A glycine flanked by two histidines lay on a strand at the heart of this site on the target, 6-carboxy-5,6,7,8-tetrahydropterin synthase. An 82-residue minibinder faced that strand and the nearby loops with its second and third helices.

Target sequence: MWELTKSFHFEAAHSLKGTTLGENSEEIHGHSFRAEVTIRGMPDPATGMVMDLGLLERKIADVRKALDHKFLNKIEAIGLPTLENLSRYIWDSVQGAGDVTRVSVHRDSCGESCTYFGPQSK

Starting binder sequence: GSKRLNRILAEIDREARKLIKNEDYEDAAEYLRDKREKYEGSFNAREQLRFERVMDALDGIAVIKRVKQEFRQEKGGENNNV

In silico complex, binder last:
Amino acid sequence: MWELTKSFHFEAAHSLKGTTLGENSEEIHGHSFRAEVTIRGMPDPATGMVMDLGLLERKIADVRKALDHKFLNKIEAIGLPTLENLSRYIWDSVQGAGDVTRVSVHRDSCGESCTYFGPQSK
Amino acid sequence: GSKRLNRILAEIDREARKLIKNEDYEDAAEYLRDKREKYEGSFNAREQLRFERVMDALDGIAVIKRVKQEFRQEKGGENNNV
Repeated sequence: MWELTKSFHFEAAHSLKGTTLGENSEEIHGHSFRAEVTIRGMPDPATGMVMDLGLLERKIADVRKALDHKFLNKIEAIGLPTLENLSRYIWDSVQGAGDVTRVSVHRDSCGESCTYFGPQSK
Repeated sequence: GSKRLNRILAEIDREARKLIKNEDYEDAAEYLRDKREKYEGSFNAREQLRFERVMDALDGIAVIKRVKQEFRQEKGGENNNV
């Protein structure tokens, strides 16, 4: 069993006080984020690869475009823009790109991160 | 912390702030990403944390200004005088 990980960066603004942007602009924080998407599987004997990473790369490009330079509070699917909700949003966004086992979101400037392992399923 | 790291950070700060002042926010982000790539593996752990804090601060300033500018433009476009 092998794991493959792809990472990407984005910069975004957010407010954790639930404030719509406007008159509470001093509550807005901006950060660099690093996300990691991990898939697992067995290499195909014909190719030697767990999967063609092109599909994962495309899904990552799409989710990065949705997050990069954005005000995260306006993205309803995230909810409150916590690391927990960001990691879940990214996990949802990259589904179908192989057996995604976890997504993590990191704030390297302060050593904080959150890893989401997907919903418990049957 | 070293004189070399101090010079690197001062250059990055100066150039990124010029781009931000000119409202070239995508160029600022690209500049900062290029610097992260250039200095990958160049610093010990203490230096790397210091580097990351400066980079995060500059990225943060750029993205906050872009978001505030977009909101001011939205408010101006939505506020029709009667």

All structures and all effects of sequence changes were computed predictions, not measurements. Each design made one change to the baseline, the best binder up to that point.

## Design 1: position 29

Alanine 29, on the binder's second helix, was changed to leucine. The alanine had only grazed target Glu11 and His69. In silico, the change raised affinity greatly, and it entered the baseline. Leu29 packed against both residues, probably filling space that a methyl group could not. Binder Glu26 also gained a hydrogen bond to target His69, although binder Arg66 lost its contact there.

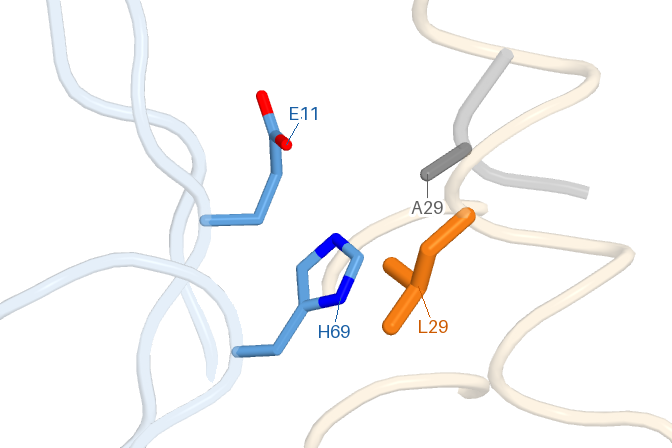
Alanine 29 to leucine beside target Glu11 and His69, with the old side chain gray, the new one orange and target residues blue. Dashes in these pictures mark polar contacts in a single prediction; the text counts only contacts that most of the models share.

## Design 2: position 63

Valine 63, which rested on target Ala12, Gly30 and His69 from the third helix, was changed to methionine. The model indicated severely impaired binding, and valine stayed. The variant could not be placed reliably, suggesting that this spot suited a compact side chain better than a long one.

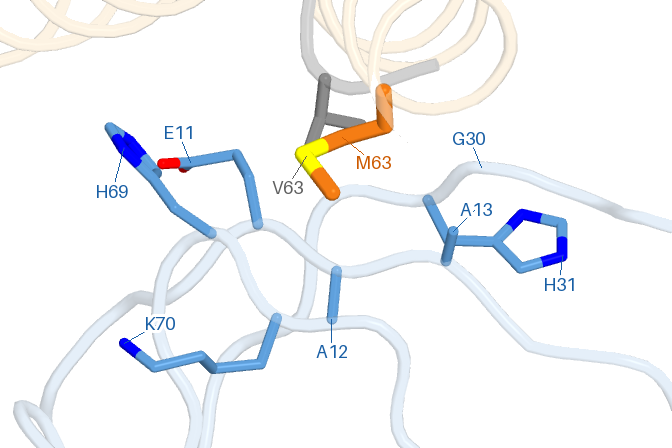
Valine 63 to methionine, with target residues including Ala12, Gly30 and His69.

## Design 3: position 52

Glutamate 52, on the third helix, was changed to glutamine. It had lain against target Asp108 despite their shared negative charge. The variant was predicted to bind far more weakly than the baseline and was set aside. No dependable binding arrangement emerged, and the contacts did not explain why removing an apparent repulsion cost so much.

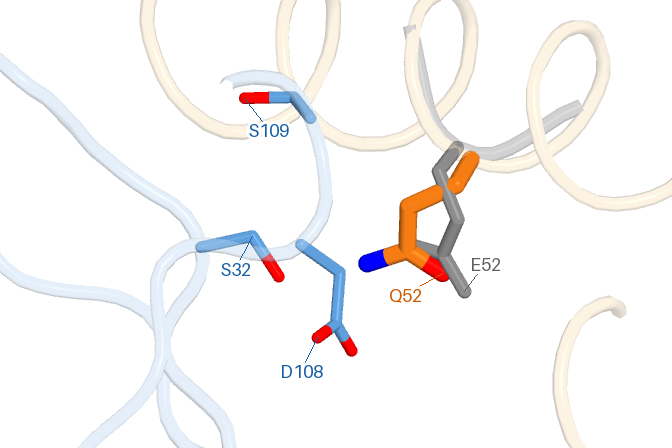
Glutamate 52 to glutamine, overlaid on the earlier design's pose, near target Ser32, Asp108 and Ser109.

## Design 4: position 60

Glycine 60, where the third helix brushed target Gly30 and His31, was changed to leucine. Computed binding was much lower, so glycine remained. The model found no convincing complex. The helix probably passed too close to the target strand to admit a bulky side chain.

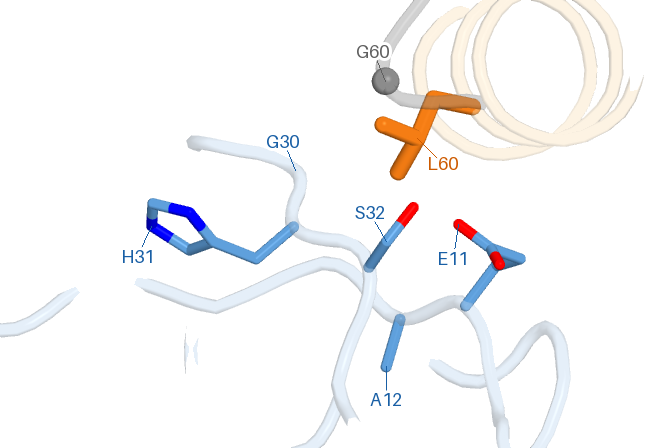
Glycine 60 to leucine, with target residues including Gly30, His31 and Ser32.

## Design 5: position 60

The change of glycine 60 to threonine put a smaller, polar side chain at the same light contact with target Gly30 and His31. Affinity was expected to fall sharply, and the baseline stood. The binder's placement was again uncertain, suggesting that even a short branched group crowded the strand.

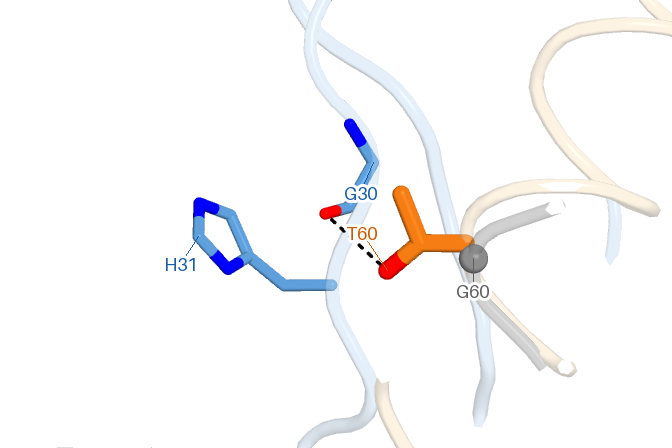
Glycine 60 to threonine beside target Gly30 and His31.

## Design 6: position 74

Glutamate 74, which formed a salt bridge from the third helix to target Lys74, was changed to leucine. The prediction was greatly impaired binding, and glutamate was retained. Leu74 made no lasting contact with the target. The lost charge pair had likely secured this end of the helix.

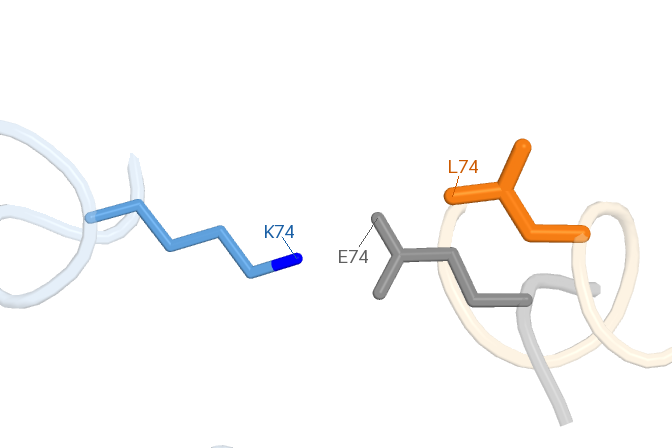
Glutamate 74 to leucine beside target Lys74.

## Design 7: position 71

Phenylalanine 71, on the binder's third helix, was changed to tyrosine. In the baseline, its ring had no consistent target partner. The variant was modelled as the weaker binder and was dropped. Tyr71 did pack against target Leu21 and Gly22, so the contacts offered no clear explanation, though its hydroxyl may have been awkward to accommodate there.

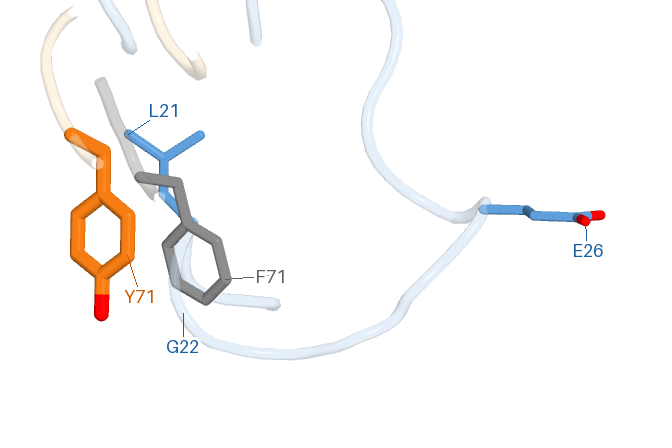
Phenylalanine 71 to tyrosine near target Leu21, Gly22 and Glu26.

## Design 8: position 53

Arginine 53, a third-helix residue lying against target Ser109, was changed to glutamine. Predicted binding was higher, and the change was carried forward. Gln53 kept the same contact, while binder Phe71 gained one with target Gly22. A shorter, neutral side chain may have suited the Ser109 loop better, but the local contacts showed no cause.

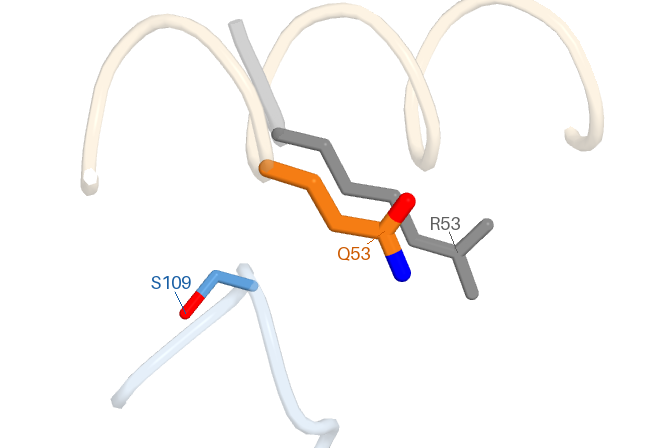
Arginine 53 to glutamine beside target Ser109.

## Design 9: position 59

Aspartate 59, on the third helix, was changed to alanine. It had touched target Ser32 and the similarly charged Glu11. In silico, the change raised affinity, and it joined the baseline. Ala59 still packed against target Glu11, presumably without the repulsion between two carboxylates. Binder Arg36 also gained a hydrogen bond to target His9, and binder Leu49 met target Ser109.

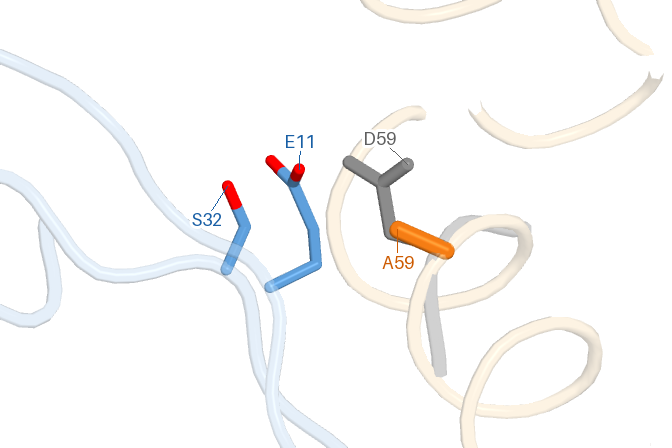
Aspartate 59 to alanine near target Glu11 and Ser32.

## Design 10: position 29

Leucine 29, seated against target Glu11 and His69, was changed to lysine. The model indicated impaired binding, so leucine stayed. Lys29 kept the histidine contact and formed a salt bridge with target Asp68, but it no longer packed on Glu11, and binder Glu26 lost its hydrogen bond to target His69. The new charge pair apparently did not repay those losses.

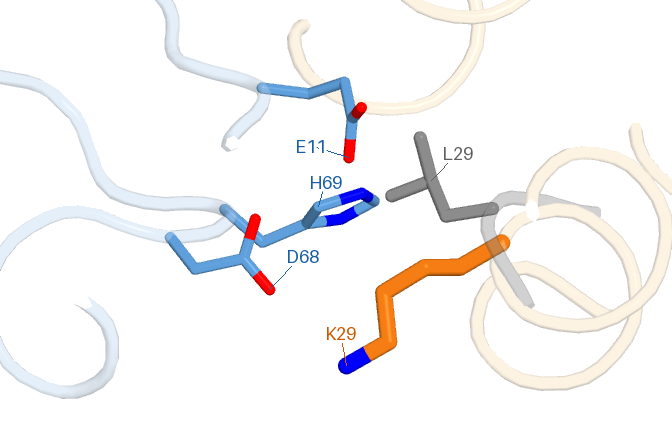
Leucine 29 to lysine near target Glu11, Asp68 and His69.

## Design 11: position 60

Glycine 60 to threonine was tried on the updated baseline, where the glycine still skimmed target Gly30 and His31. The variant was predicted to be much the weaker binder and was discarded. Thr60 pressed on target Gly30, while binder Val63 lost that contact and binder Val67 parted from target Leu21 and Lys70. The added side chain seemed to wedge the helix away.

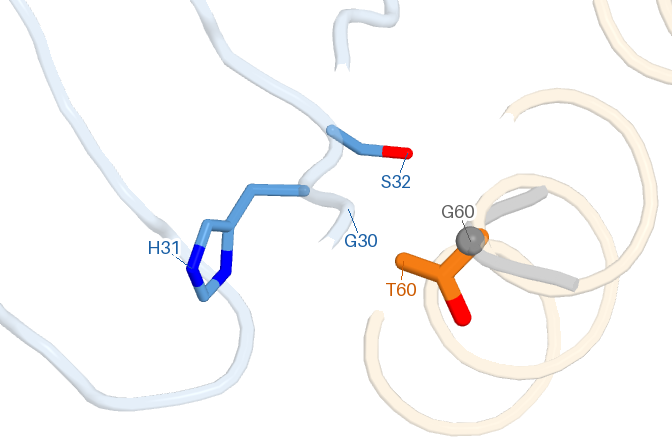
Glycine 60 to threonine near target Gly30, His31 and Ser32.

## Design 12: position 56

Aspartate 56, on the third helix, was changed to leucine. On the target, it had hydrogen-bonded to the Ser32 backbone, formed a salt bridge with Arg107 and touched Ser109. Computed binding was far lower, and aspartate remained. No trustworthy pose resulted, plausibly because a hydrocarbon side chain could make neither polar interaction.

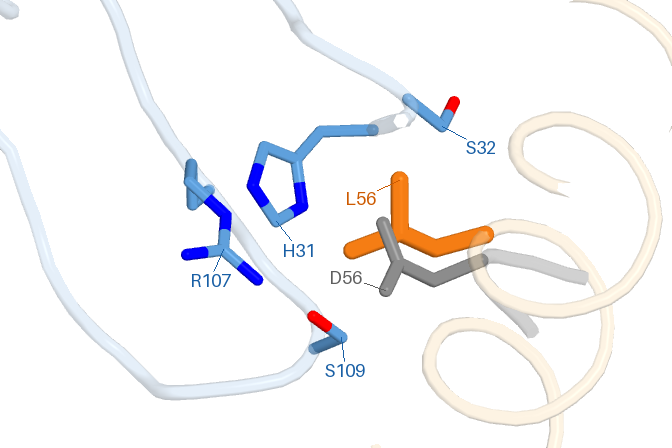
Aspartate 56 to leucine, overlaid on the earlier design's pose, near target Ser32, Arg107 and Ser109.

## Design 13: position 33

Arginine 33, on the second helix, was changed to threonine. It had formed salt bridges with target Glu11 and Asp68 while lying near the positive target Arg64. Affinity was expected to stay about the same, and the baseline kept arginine. Thr33 only brushed target Glu11 and Arg64. Relief from repulsion may have offset the lost bridges.

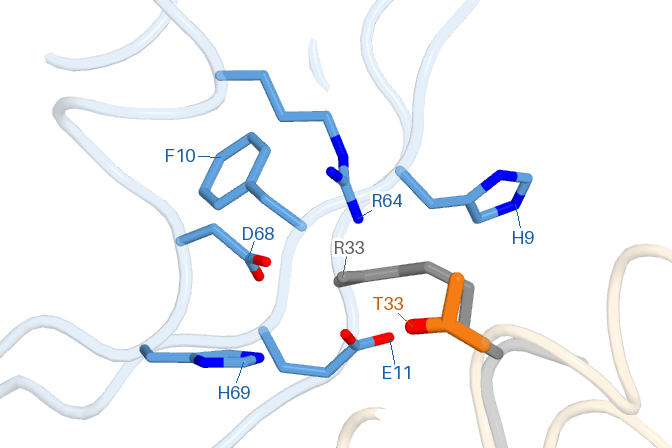
Arginine 33 to threonine, with target residues including Glu11, Arg64 and Asp68.

## Design 14: position 56

Aspartate 56 to threonine offered a small, neutral polar group to the aspartate's partners, target Ser32, Arg107 and Ser109. The model returned severely impaired binding, and the change was not kept. Thr56 preserved the backbone hydrogen bond and the Ser109 contact but lacked the salt bridge. Together with the leucine result, this suggested that the negative charge mattered.

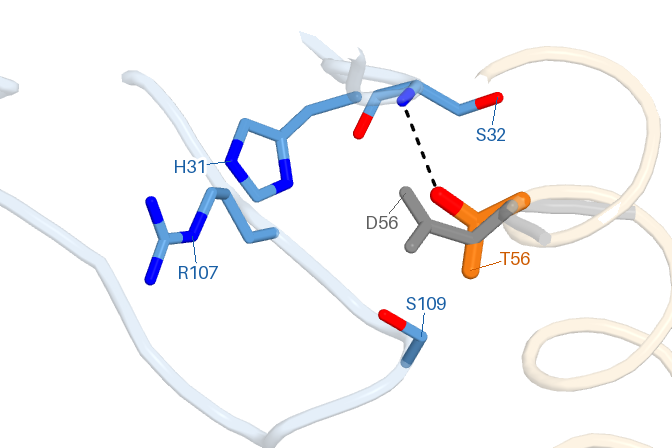
Aspartate 56 to threonine near target His31, Ser32, Arg107 and Ser109.

## Design 15: position 64

Isoleucine 64, which lay along target Ile28, His29 and Gly30 from the third helix, was changed to tyrosine. The variant was predicted to bind more weakly than the baseline, which stood. Tyr64 still touched target Ile28 and reached target Ser25, hydrogen-bonding to its backbone. It gave up His29 and Gly30, however, and that close packing was probably worth more.

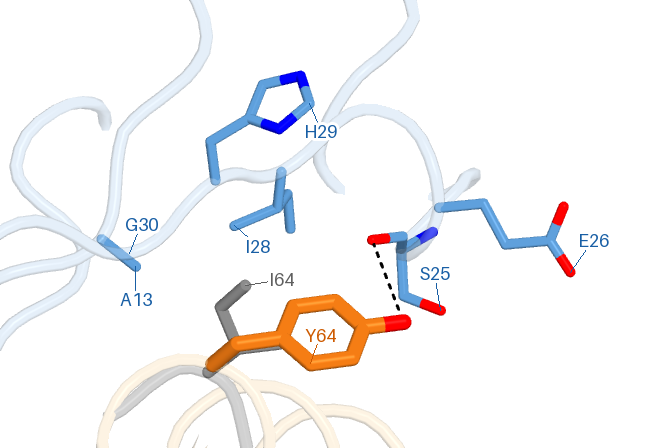
Isoleucine 64 to tyrosine, with target residues including Ser25, Ile28, His29 and Gly30.

## Design 16: position 52

Glutamate 52 to arginine reversed the charge of the residue resting on target Asp108. Modelled binding was much lower, and glutamate stayed. Arg52 made only glancing contact with target Asp108 and Ser109, forming no salt bridge. Binder Arg36 and Ala59 also lost contact with target His9 and Glu11, respectively. Both replacements thus pointed to a preference for glutamate, though its basis remained unclear.

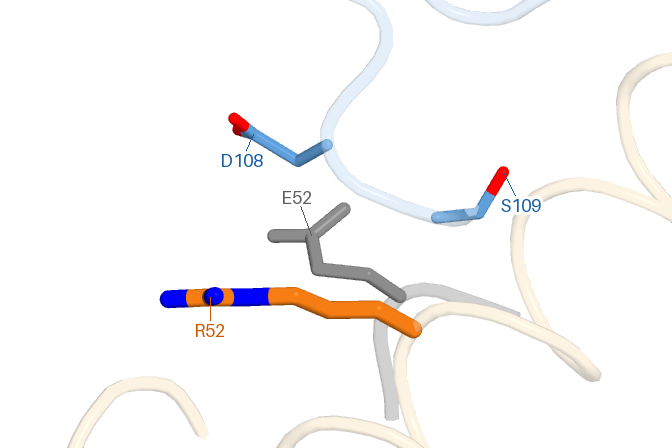
Glutamate 52 to arginine near target Asp108 and Ser109.

## The final design

The best design combined alanine 29 to leucine, arginine 53 to glutamine and aspartate 59 to alanine. It was predicted to bind far better than the starting binder.

Final binder sequence: GSKRLNRILAEIDREARKLIKNEDYEDALEYLRDKREKYEGSFNAREQLRFEQVMDALAGIAVIKRVKQEFRQEKGGENNNV

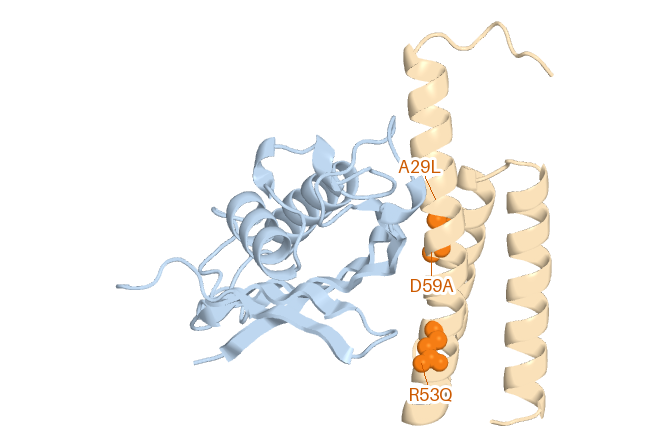
The final complex, with the target pale blue, the binder pale orange and the side chains that differ from the start as orange spheres.

The predictions favored a helix lying close against the strand around target Gly30, with glycine at binder position 60 and the branched hydrophobic residues Val63 and Ile64 alongside. Every larger replacement tried at these positions fared worse. They also favored leucine at binder position 29 against target Glu11 and His69, alanine over aspartate at 59, glutamine over arginine at 53, and phenylalanine over tyrosine at 71.

Three binder acids appeared worth preserving: Asp56, paired with target Arg107; Glu74, paired with target Lys74; and Glu52, despite its acidic neighbor. Binder Arg33, by contrast, tolerated a change to threonine. The predictions argued against crowding the central strand, removing those three acids, or trading close packing for a new polar contact.